# Substitutions in a helical minibinder against a Tropheryma whipplei protein

A small greasy patch ringed by polar and charged side chains poses an awkward problem: a binder has to cover the nonpolar surface without stranding the groups around it, which would otherwise interact with water. That was the situation on the Fe-S metabolism associated domain-containing protein from Tropheryma whipplei, approached here with an 81-residue minibinder. All the structures were predicted, and the outcomes were computed from their interfaces rather than measured.

Target sequence: MTSALEKIRDDFIAIPEGERLNLLLYFSDSLPPLPDHASSLVNREVPECQSPLSFLLEVKENRVYIWAYAPKEAPTTRGFASIVVQGIYGETVENALGVPSDFPLTLGLTRLVSPLRLRGMSAFIARVKAML

Starting design: DEDEEDEDEEEEILDQIRELMIIIAELERALREMPPPPKEKDEDGEEGGEIRYWLRKKYDEYKEILKKLLAKFAMFFAEAQ

The binder presented two helices to the target's Leu21, Leu25 and Pro75, a patch bordered by Asn22, Asp29, Lys72, Glu73 and Arg117. Each trial was built on, and compared with, the best design so far. Below, residues belong to the binder unless marked as the target's.

## Trial 1: arginine 29 to histidine

Arg29, on the first helix, hydrogen-bonded to the backbone of target Gly18. The swap left the prediction about level and was not kept. His29 found no steady partner, and Trp54 lost its hydrogen bond to target Asp29, while Glu26 picked up target Leu112. The arginine's bond appeared dispensable.

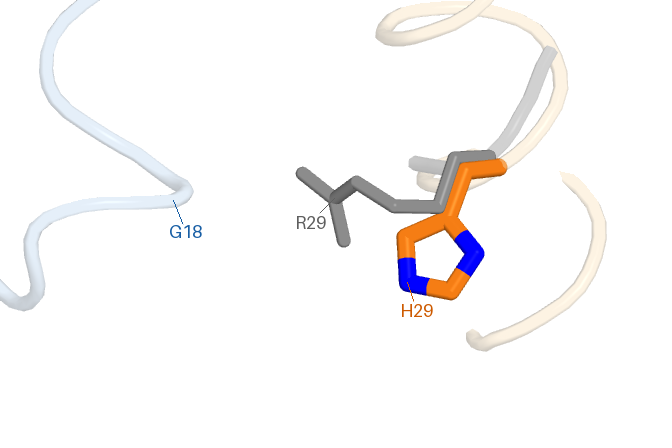
Arginine 29 to histidine near target Gly18, with the old side chain gray, the new one orange and target residues blue. Each close-up shows one of several predicted models, with close polar atoms joined by dashes; the text goes by what most predictions agree on, which may be fewer bonds.

## Trial 2: glutamine 16 to asparagine, glutamate 19 to glutamine, leucine 20 to lysine, lysine 58 to arginine

On the first helix, Gln16 touched target Glu73, Leu20 lay against target Pro75, and Glu19 hydrogen-bonded to target Thr76 and paired with target Arg117. On the second, Lys58 formed a salt bridge with target Asp29.

The modelled interface deteriorated, and the binder could not be placed reliably. Neutralizing the acid and putting a charge beside the proline were both plausible causes.

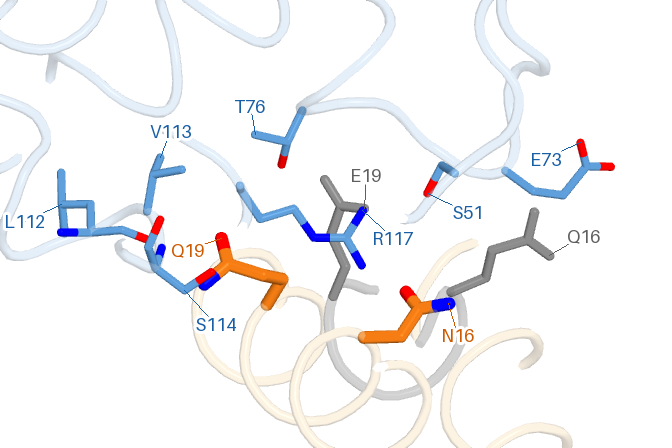
Glutamate 19 to glutamine and glutamine 16 to asparagine, with target residues including Glu73, Thr76 and Arg117.

## Trial 3: isoleucine 23 to asparagine

Ile23 sat in the middle of the patch, against target Leu21, Leu25 and Pro75. This variant came out behind in the prediction, with no dependable binding arrangement. As a lone substitution it was informative: an amide among those nonpolar side chains would probably give up water without gaining hydrogen-bond partners.

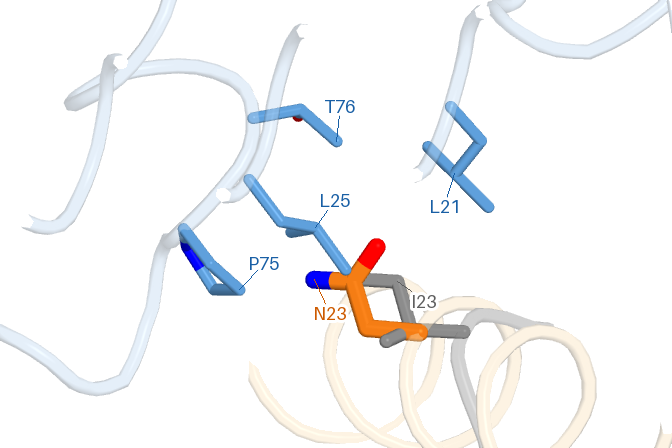
Isoleucine 23 to asparagine, overlaid on the earlier pose, with target Leu21, Leu25, Pro75 and Thr76.

## Trial 4: leucine 20 to phenylalanine, arginine 29 to leucine, alanine 30 to glycine, isoleucine 65 to alanine

Leu20 covered target Pro75, Arg29 reached target Gly18, and Ala30 only grazed target Asn22. Ile65, on the second helix, rested on target Lys72 and Glu73.

The variant was predicted to bind more weakly, and its position was uncertain. Phenylalanine might have crowded the proline, glycine loosened the helix, or alanine left a gap.

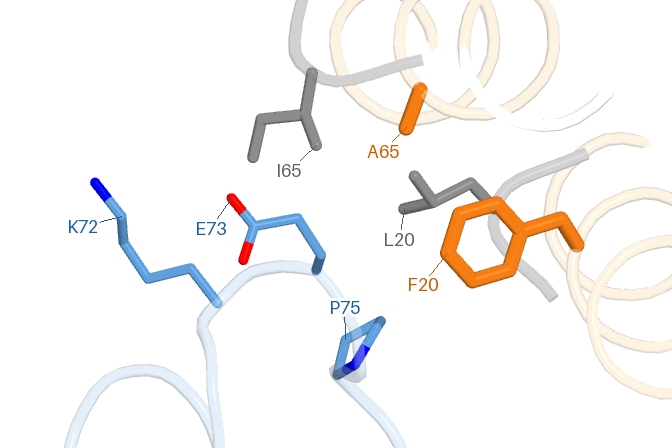
Leucine 20 to phenylalanine and isoleucine 65 to alanine, with target Lys72, Glu73 and Pro75.

## Trial 5: glutamate 12, glutamate 19 and leucine 20, each to arginine

Glu12 contacted target Ser51 and Pro52, Glu19 engaged target Thr76 and Arg117, and Leu20 met target Pro75. With the arginines in place, the modelled interface deteriorated and no trustworthy pose emerged. Repulsion between Arg19 and target Arg117 was one likely contributor.

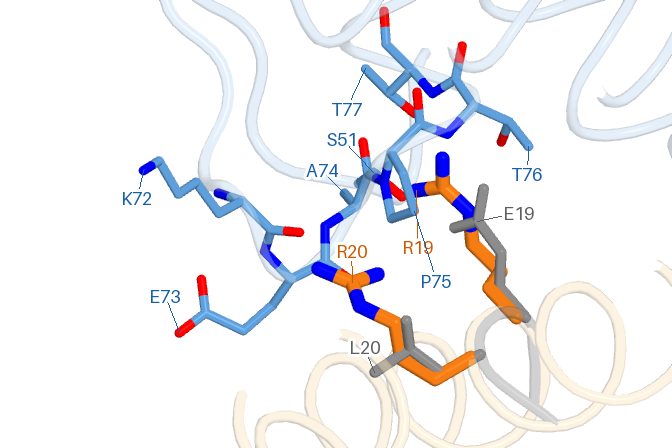
Glutamate 19 and leucine 20 to arginine, overlaid on the earlier pose, with target residues including Glu73, Pro75 and Thr76.

## Trial 6: glutamate 19 to alanine, leucine 20 to alanine, isoleucine 65 to methionine

The original side chains spanned target Arg117 and Thr76 (Glu19), Pro75 (Leu20), and Lys72 and Glu73 (Ile65). The prediction put this combination behind, without a convincing placement. The alanines added no charge or bulk, so simply removing interactions may have been enough, although the methionine could not be cleared.

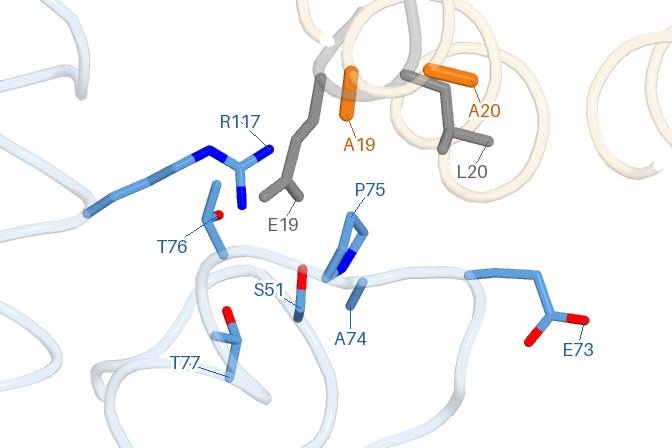
Glutamate 19 and leucine 20 to alanine, with target residues including Pro75, Thr76 and Arg117.

## Trial 7: alanine 30 to serine

Ala30, further along the first helix, made only glancing contact with target Asn22. The modelled interface improved, and this became the best design so far. Ser30 hydrogen-bonded to that asparagine, probably because its hydroxyl supplied a partner for the amide while adding little bulk.

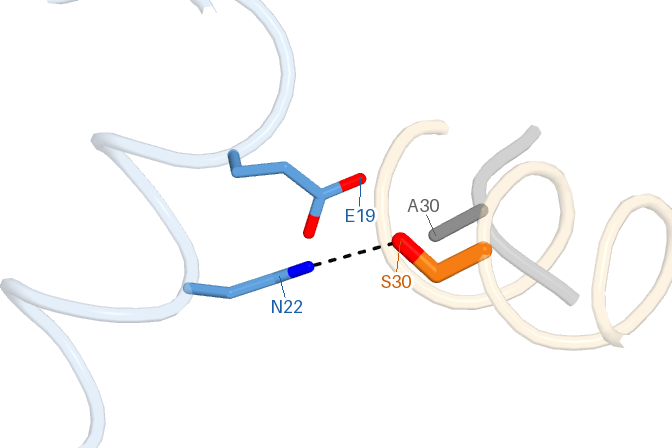
Alanine 30 to serine, with target Glu19 and Asn22.

## Trial 8: glutamate 12 to threonine, glutamate 19 to aspartate, lysine 58 to isoleucine

Glu12 now touched target Gln50. Glu19 still engaged target Thr76 and Arg117, and Lys58 paired with target Asp29. The variant came out ahead in the prediction, and all three substitutions were carried forward.

Thr12 rested on target Pro52. Asp19 let go of target Thr76 but kept the salt bridge to target Arg117, which Asp15 joined. Ile58 traded an ion pair for contact with target Leu25, though Glu61 now sat near the like-charged target Asp29. Better nonpolar coverage and a reinforced acidic site may have outweighed that repulsion, but no single substitution could be credited.

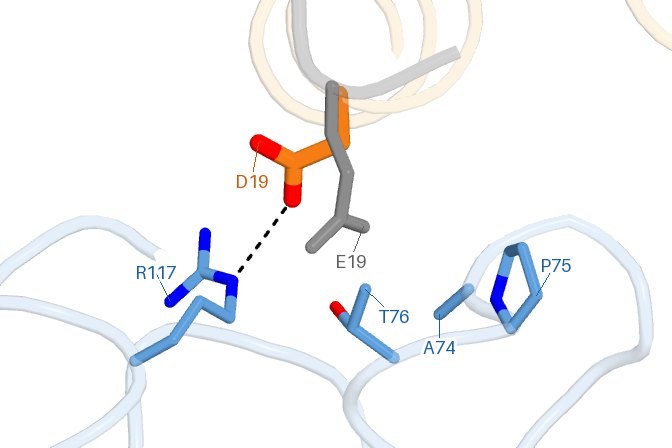
Glutamate 19 to aspartate, with target Ala74, Pro75, Thr76 and Arg117.

## Trial 9: isoleucine 22 to tyrosine, glutamate 26 to histidine, tryptophan 54 to phenylalanine, lysine 57 to arginine

Ile22 brushed target Leu112, and Glu26 lay against target Leu21 and Leu112. On the second helix, Trp54 contacted target Leu25 and Tyr26 and hydrogen-bonded to target Asp29, which Lys57 scarcely reached. This set was predicted to bind more tightly and became the best design so far.

Tyr22 covered target Leu21 and hydrogen-bonded to the backbone of target Leu112. His26 also touched target Leu21 and hydrogen-bonded to target Asn22. Phe54 settled against target Tyr26 and Asp29, while Arg57 made a salt bridge to that aspartate. Elsewhere, Glu61 paired with target Lys72, and Arg29 lost its backbone bond. Rings that cover a leucine while offering a polar group plausibly suited the patch's border, though the gain belonged to the whole set.

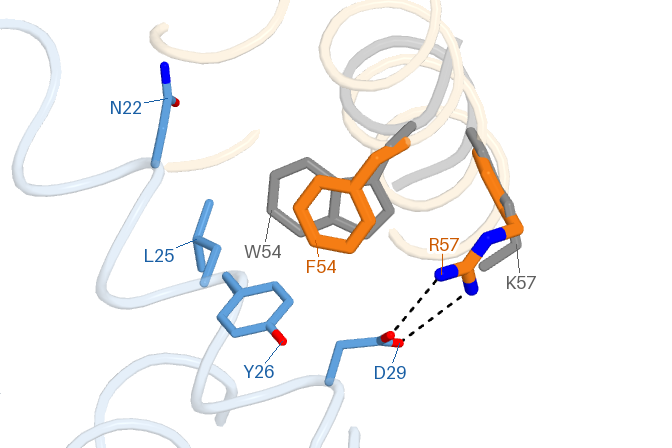
Tryptophan 54 to phenylalanine and lysine 57 to arginine, with target Asn22, Leu25, Tyr26 and Asp29.

## Trial 10: aspartate 6 to threonine, threonine 12 to isoleucine, isoleucine 65 to leucine

Asp6 had no regular partner, Thr12 touched target Pro52, and Ile65 met target Lys72 and Glu73. The prediction hardly moved, and the substitutions were dropped.

Thr6 stayed free, and Ile12 and Leu65 kept their predecessors' partners. Asp19 exchanged its salt bridge for a hydrogen bond to target Thr76, Asp15 and Leu20 gained contacts, and Ile23 and Tyr62 lost some. These shifts may have cancelled out, and that salt bridge did not appear indispensable.

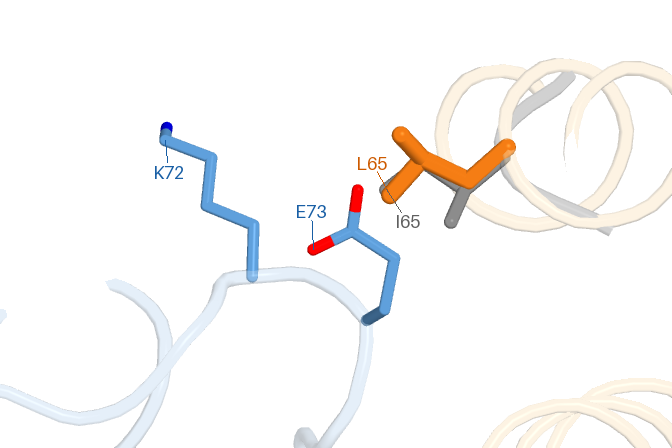
Isoleucine 65 to leucine, with target Lys72 and Glu73.

## Trial 11: aspartate 19 to asparagine, leucine 20 to lysine, glutamate 61 to valine

Asp19 paired with target Arg117, and Leu20 covered target Pro75. Glu61 bridged to target Lys72 while lying near target Asp29. The modelled interface deteriorated sharply, leaving the binder's position unresolved. Any relief of repulsion was apparently outweighed by removing the acids, placing lysine beside the proline, or both.

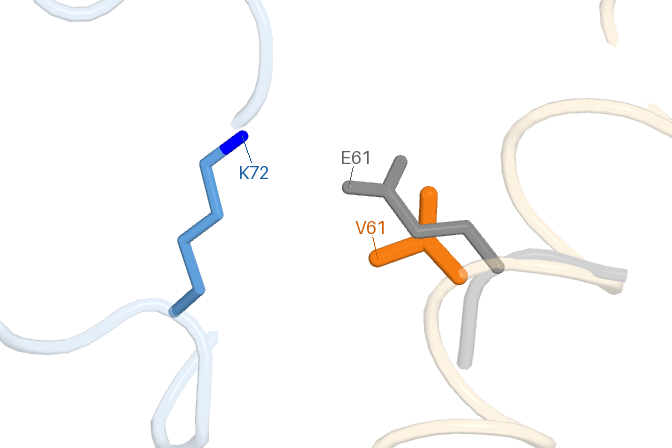
Glutamate 61 to valine, overlaid on the earlier pose, with target Lys72.

## Trial 12: aspartate 19 to leucine, leucine 20 to glutamate, leucine 27 to methionine, phenylalanine 54 to leucine

Asp19 and Leu20 faced target Arg117 and Pro75, respectively. Leu27 touched target Leu25, and Phe54 touched target Tyr26 and Asp29. Predicted binding was far weaker, with no credible pose. Reversing the charged and nonpolar pattern at positions 19 and 20 could have mismatched both, though the other substitutions might also have contributed.

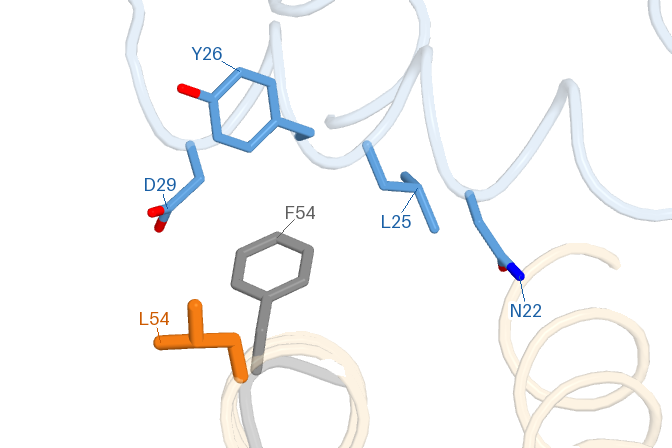
Phenylalanine 54 to leucine, overlaid on the earlier pose, with target Asn22, Leu25, Tyr26 and Asp29.

## Trial 13: threonine 12, leucine 27 and phenylalanine 77, each to isoleucine

Thr12 lay on target Pro52 and Leu27 on target Leu25, while Phe77, on the second helix, had no lasting contact. The result was essentially a tie in the prediction, so nothing was adopted. The contacts were unchanged, suggesting that isoleucine could serve at either interface position.

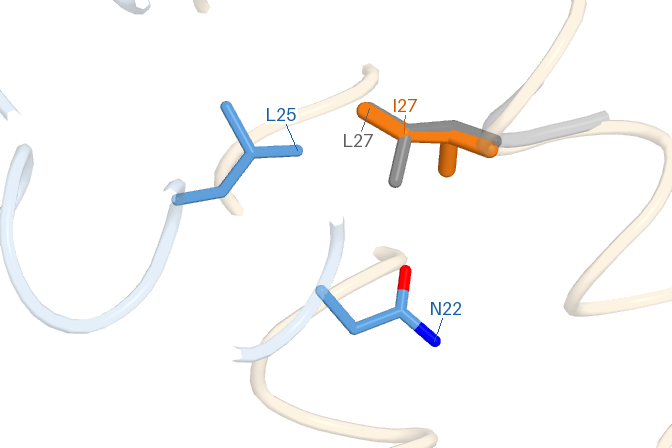
Leucine 27 to isoleucine, with target Asn22 and Leu25.

## Trial 14: glutamine 16 to glutamate, serine 30 to alanine, leucine 55 to methionine, leucine 69 to lysine

Gln16 and Leu69 contacted target Glu73 from opposite helices. Ser30 hydrogen-bonded to target Asn22, which Leu55 also touched. This variant fell far behind in the prediction.

Lys69 stayed against target Glu73, but Glu16 only skimmed that residue and target Pro52 and Arg117. Ala30 and Met55 hardly reached target Asn22, and Tyr22 lost its backbone hydrogen bond. Undoing the serine probably cost something, given trial 7, and an acid beside target Glu73 may have added repulsion.

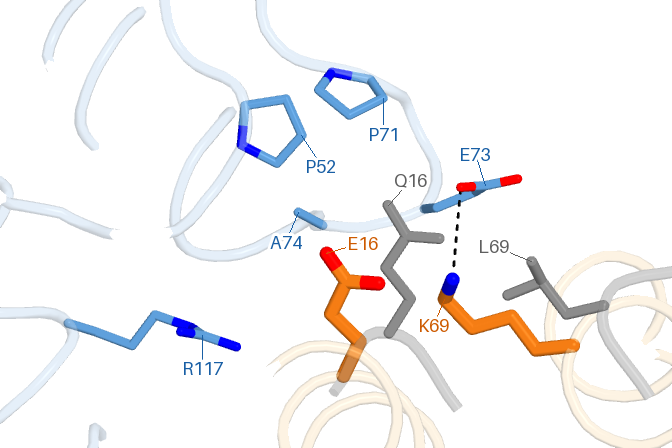
Glutamine 16 to glutamate and leucine 69 to lysine, with target residues including Pro52, Glu73 and Arg117.

## Trial 15: aspartate 6 to threonine, proline 37 to glutamate, lysine 67 to alanine

Asp6 on the first helix, Pro37 in the loop and Lys67 on the second helix all lacked steady target contacts. The modelled interface was about as good as before, and the variant was set aside. The replacements made no lasting contacts either, which likely explained the indifference.

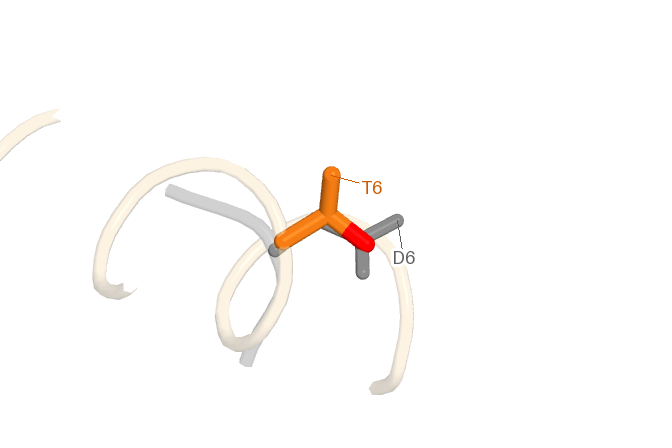
Aspartate 6 to threonine, with no target residue near enough to draw.

## Trial 16: tyrosine 22 to phenylalanine, leucine 27 to phenylalanine, phenylalanine 54 to tryptophan, isoleucine 65 to methionine

Tyr22 covered target Leu21 and bonded to the backbone of target Leu112. Leu27 met target Leu25, Phe54 met target Tyr26 and Asp29, and Ile65 met target Lys72 and Glu73.

The design was predicted to bind much more weakly and could not be positioned with confidence. Losing the tyrosine hydroxyl or crowding position 27 were possible reasons. Tryptophan had fitted at position 54 earlier, albeit with different neighbours.

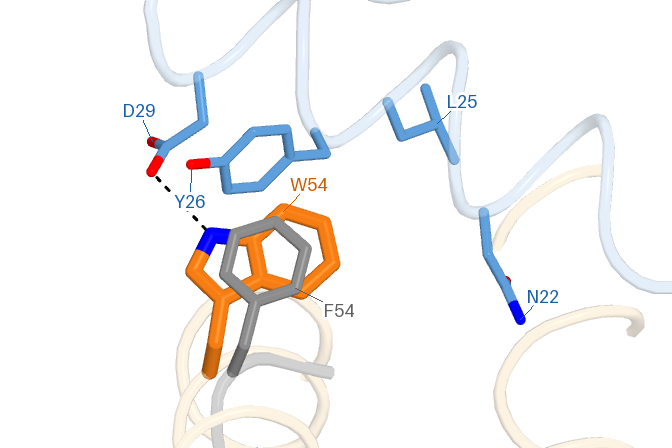
Phenylalanine 54 to tryptophan, with target Asn22, Leu25, Tyr26 and Asp29.

## The resulting design

The overall best was the trial 9 design, which included the substitutions from trials 7 and 8. It came out far ahead of the start in the prediction, with a confidently modelled interface.

Final design: DEDEEDEDEEETILDQIRDLMYIIAHLERSLREMPPPPKEKDEDGEEGGEIRYFLRRIYDEYKEILKKLLAKFAMFFAEAQ

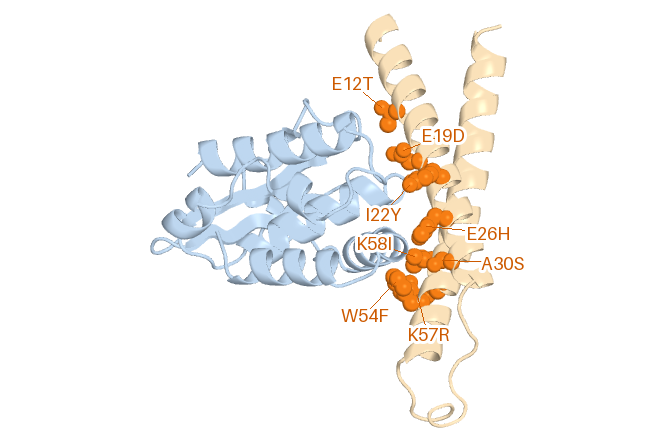
The final complex, with the target pale blue, the binder pale orange and side chains that differ from the start as orange spheres.

## What this target wants from a binder

The predictions favored a nonpolar centre, with Leu20, Ile23, Leu27, Ile58 and the ring of Tyr62 covering target Leu25 and Pro75. At its border they favored side chains able to hydrogen-bond: Tyr22 to the backbone of target Leu112, and His26 and Ser30 to target Asn22. Further out, the preferred design matched charges, setting Asp15 and Asp19 against target Arg117, Arg57 against target Asp29, and Glu61 against target Lys72. Phe54 covered target Tyr26, and uncharged Gln16, Ile65 and Leu69 lined target Glu73. Positions 12, 27 and 65 tolerated similar branched side chains.

The clearest thing to avoid was a polar residue like asparagine at position 23. The predictions also disfavored every variant that replaced Leu20, removed the acid at 19, put an acid at 16 or placed phenylalanine at 27, although those substitutions always came with others. Only the serine at 30 was shown to improve the modelled interface by itself.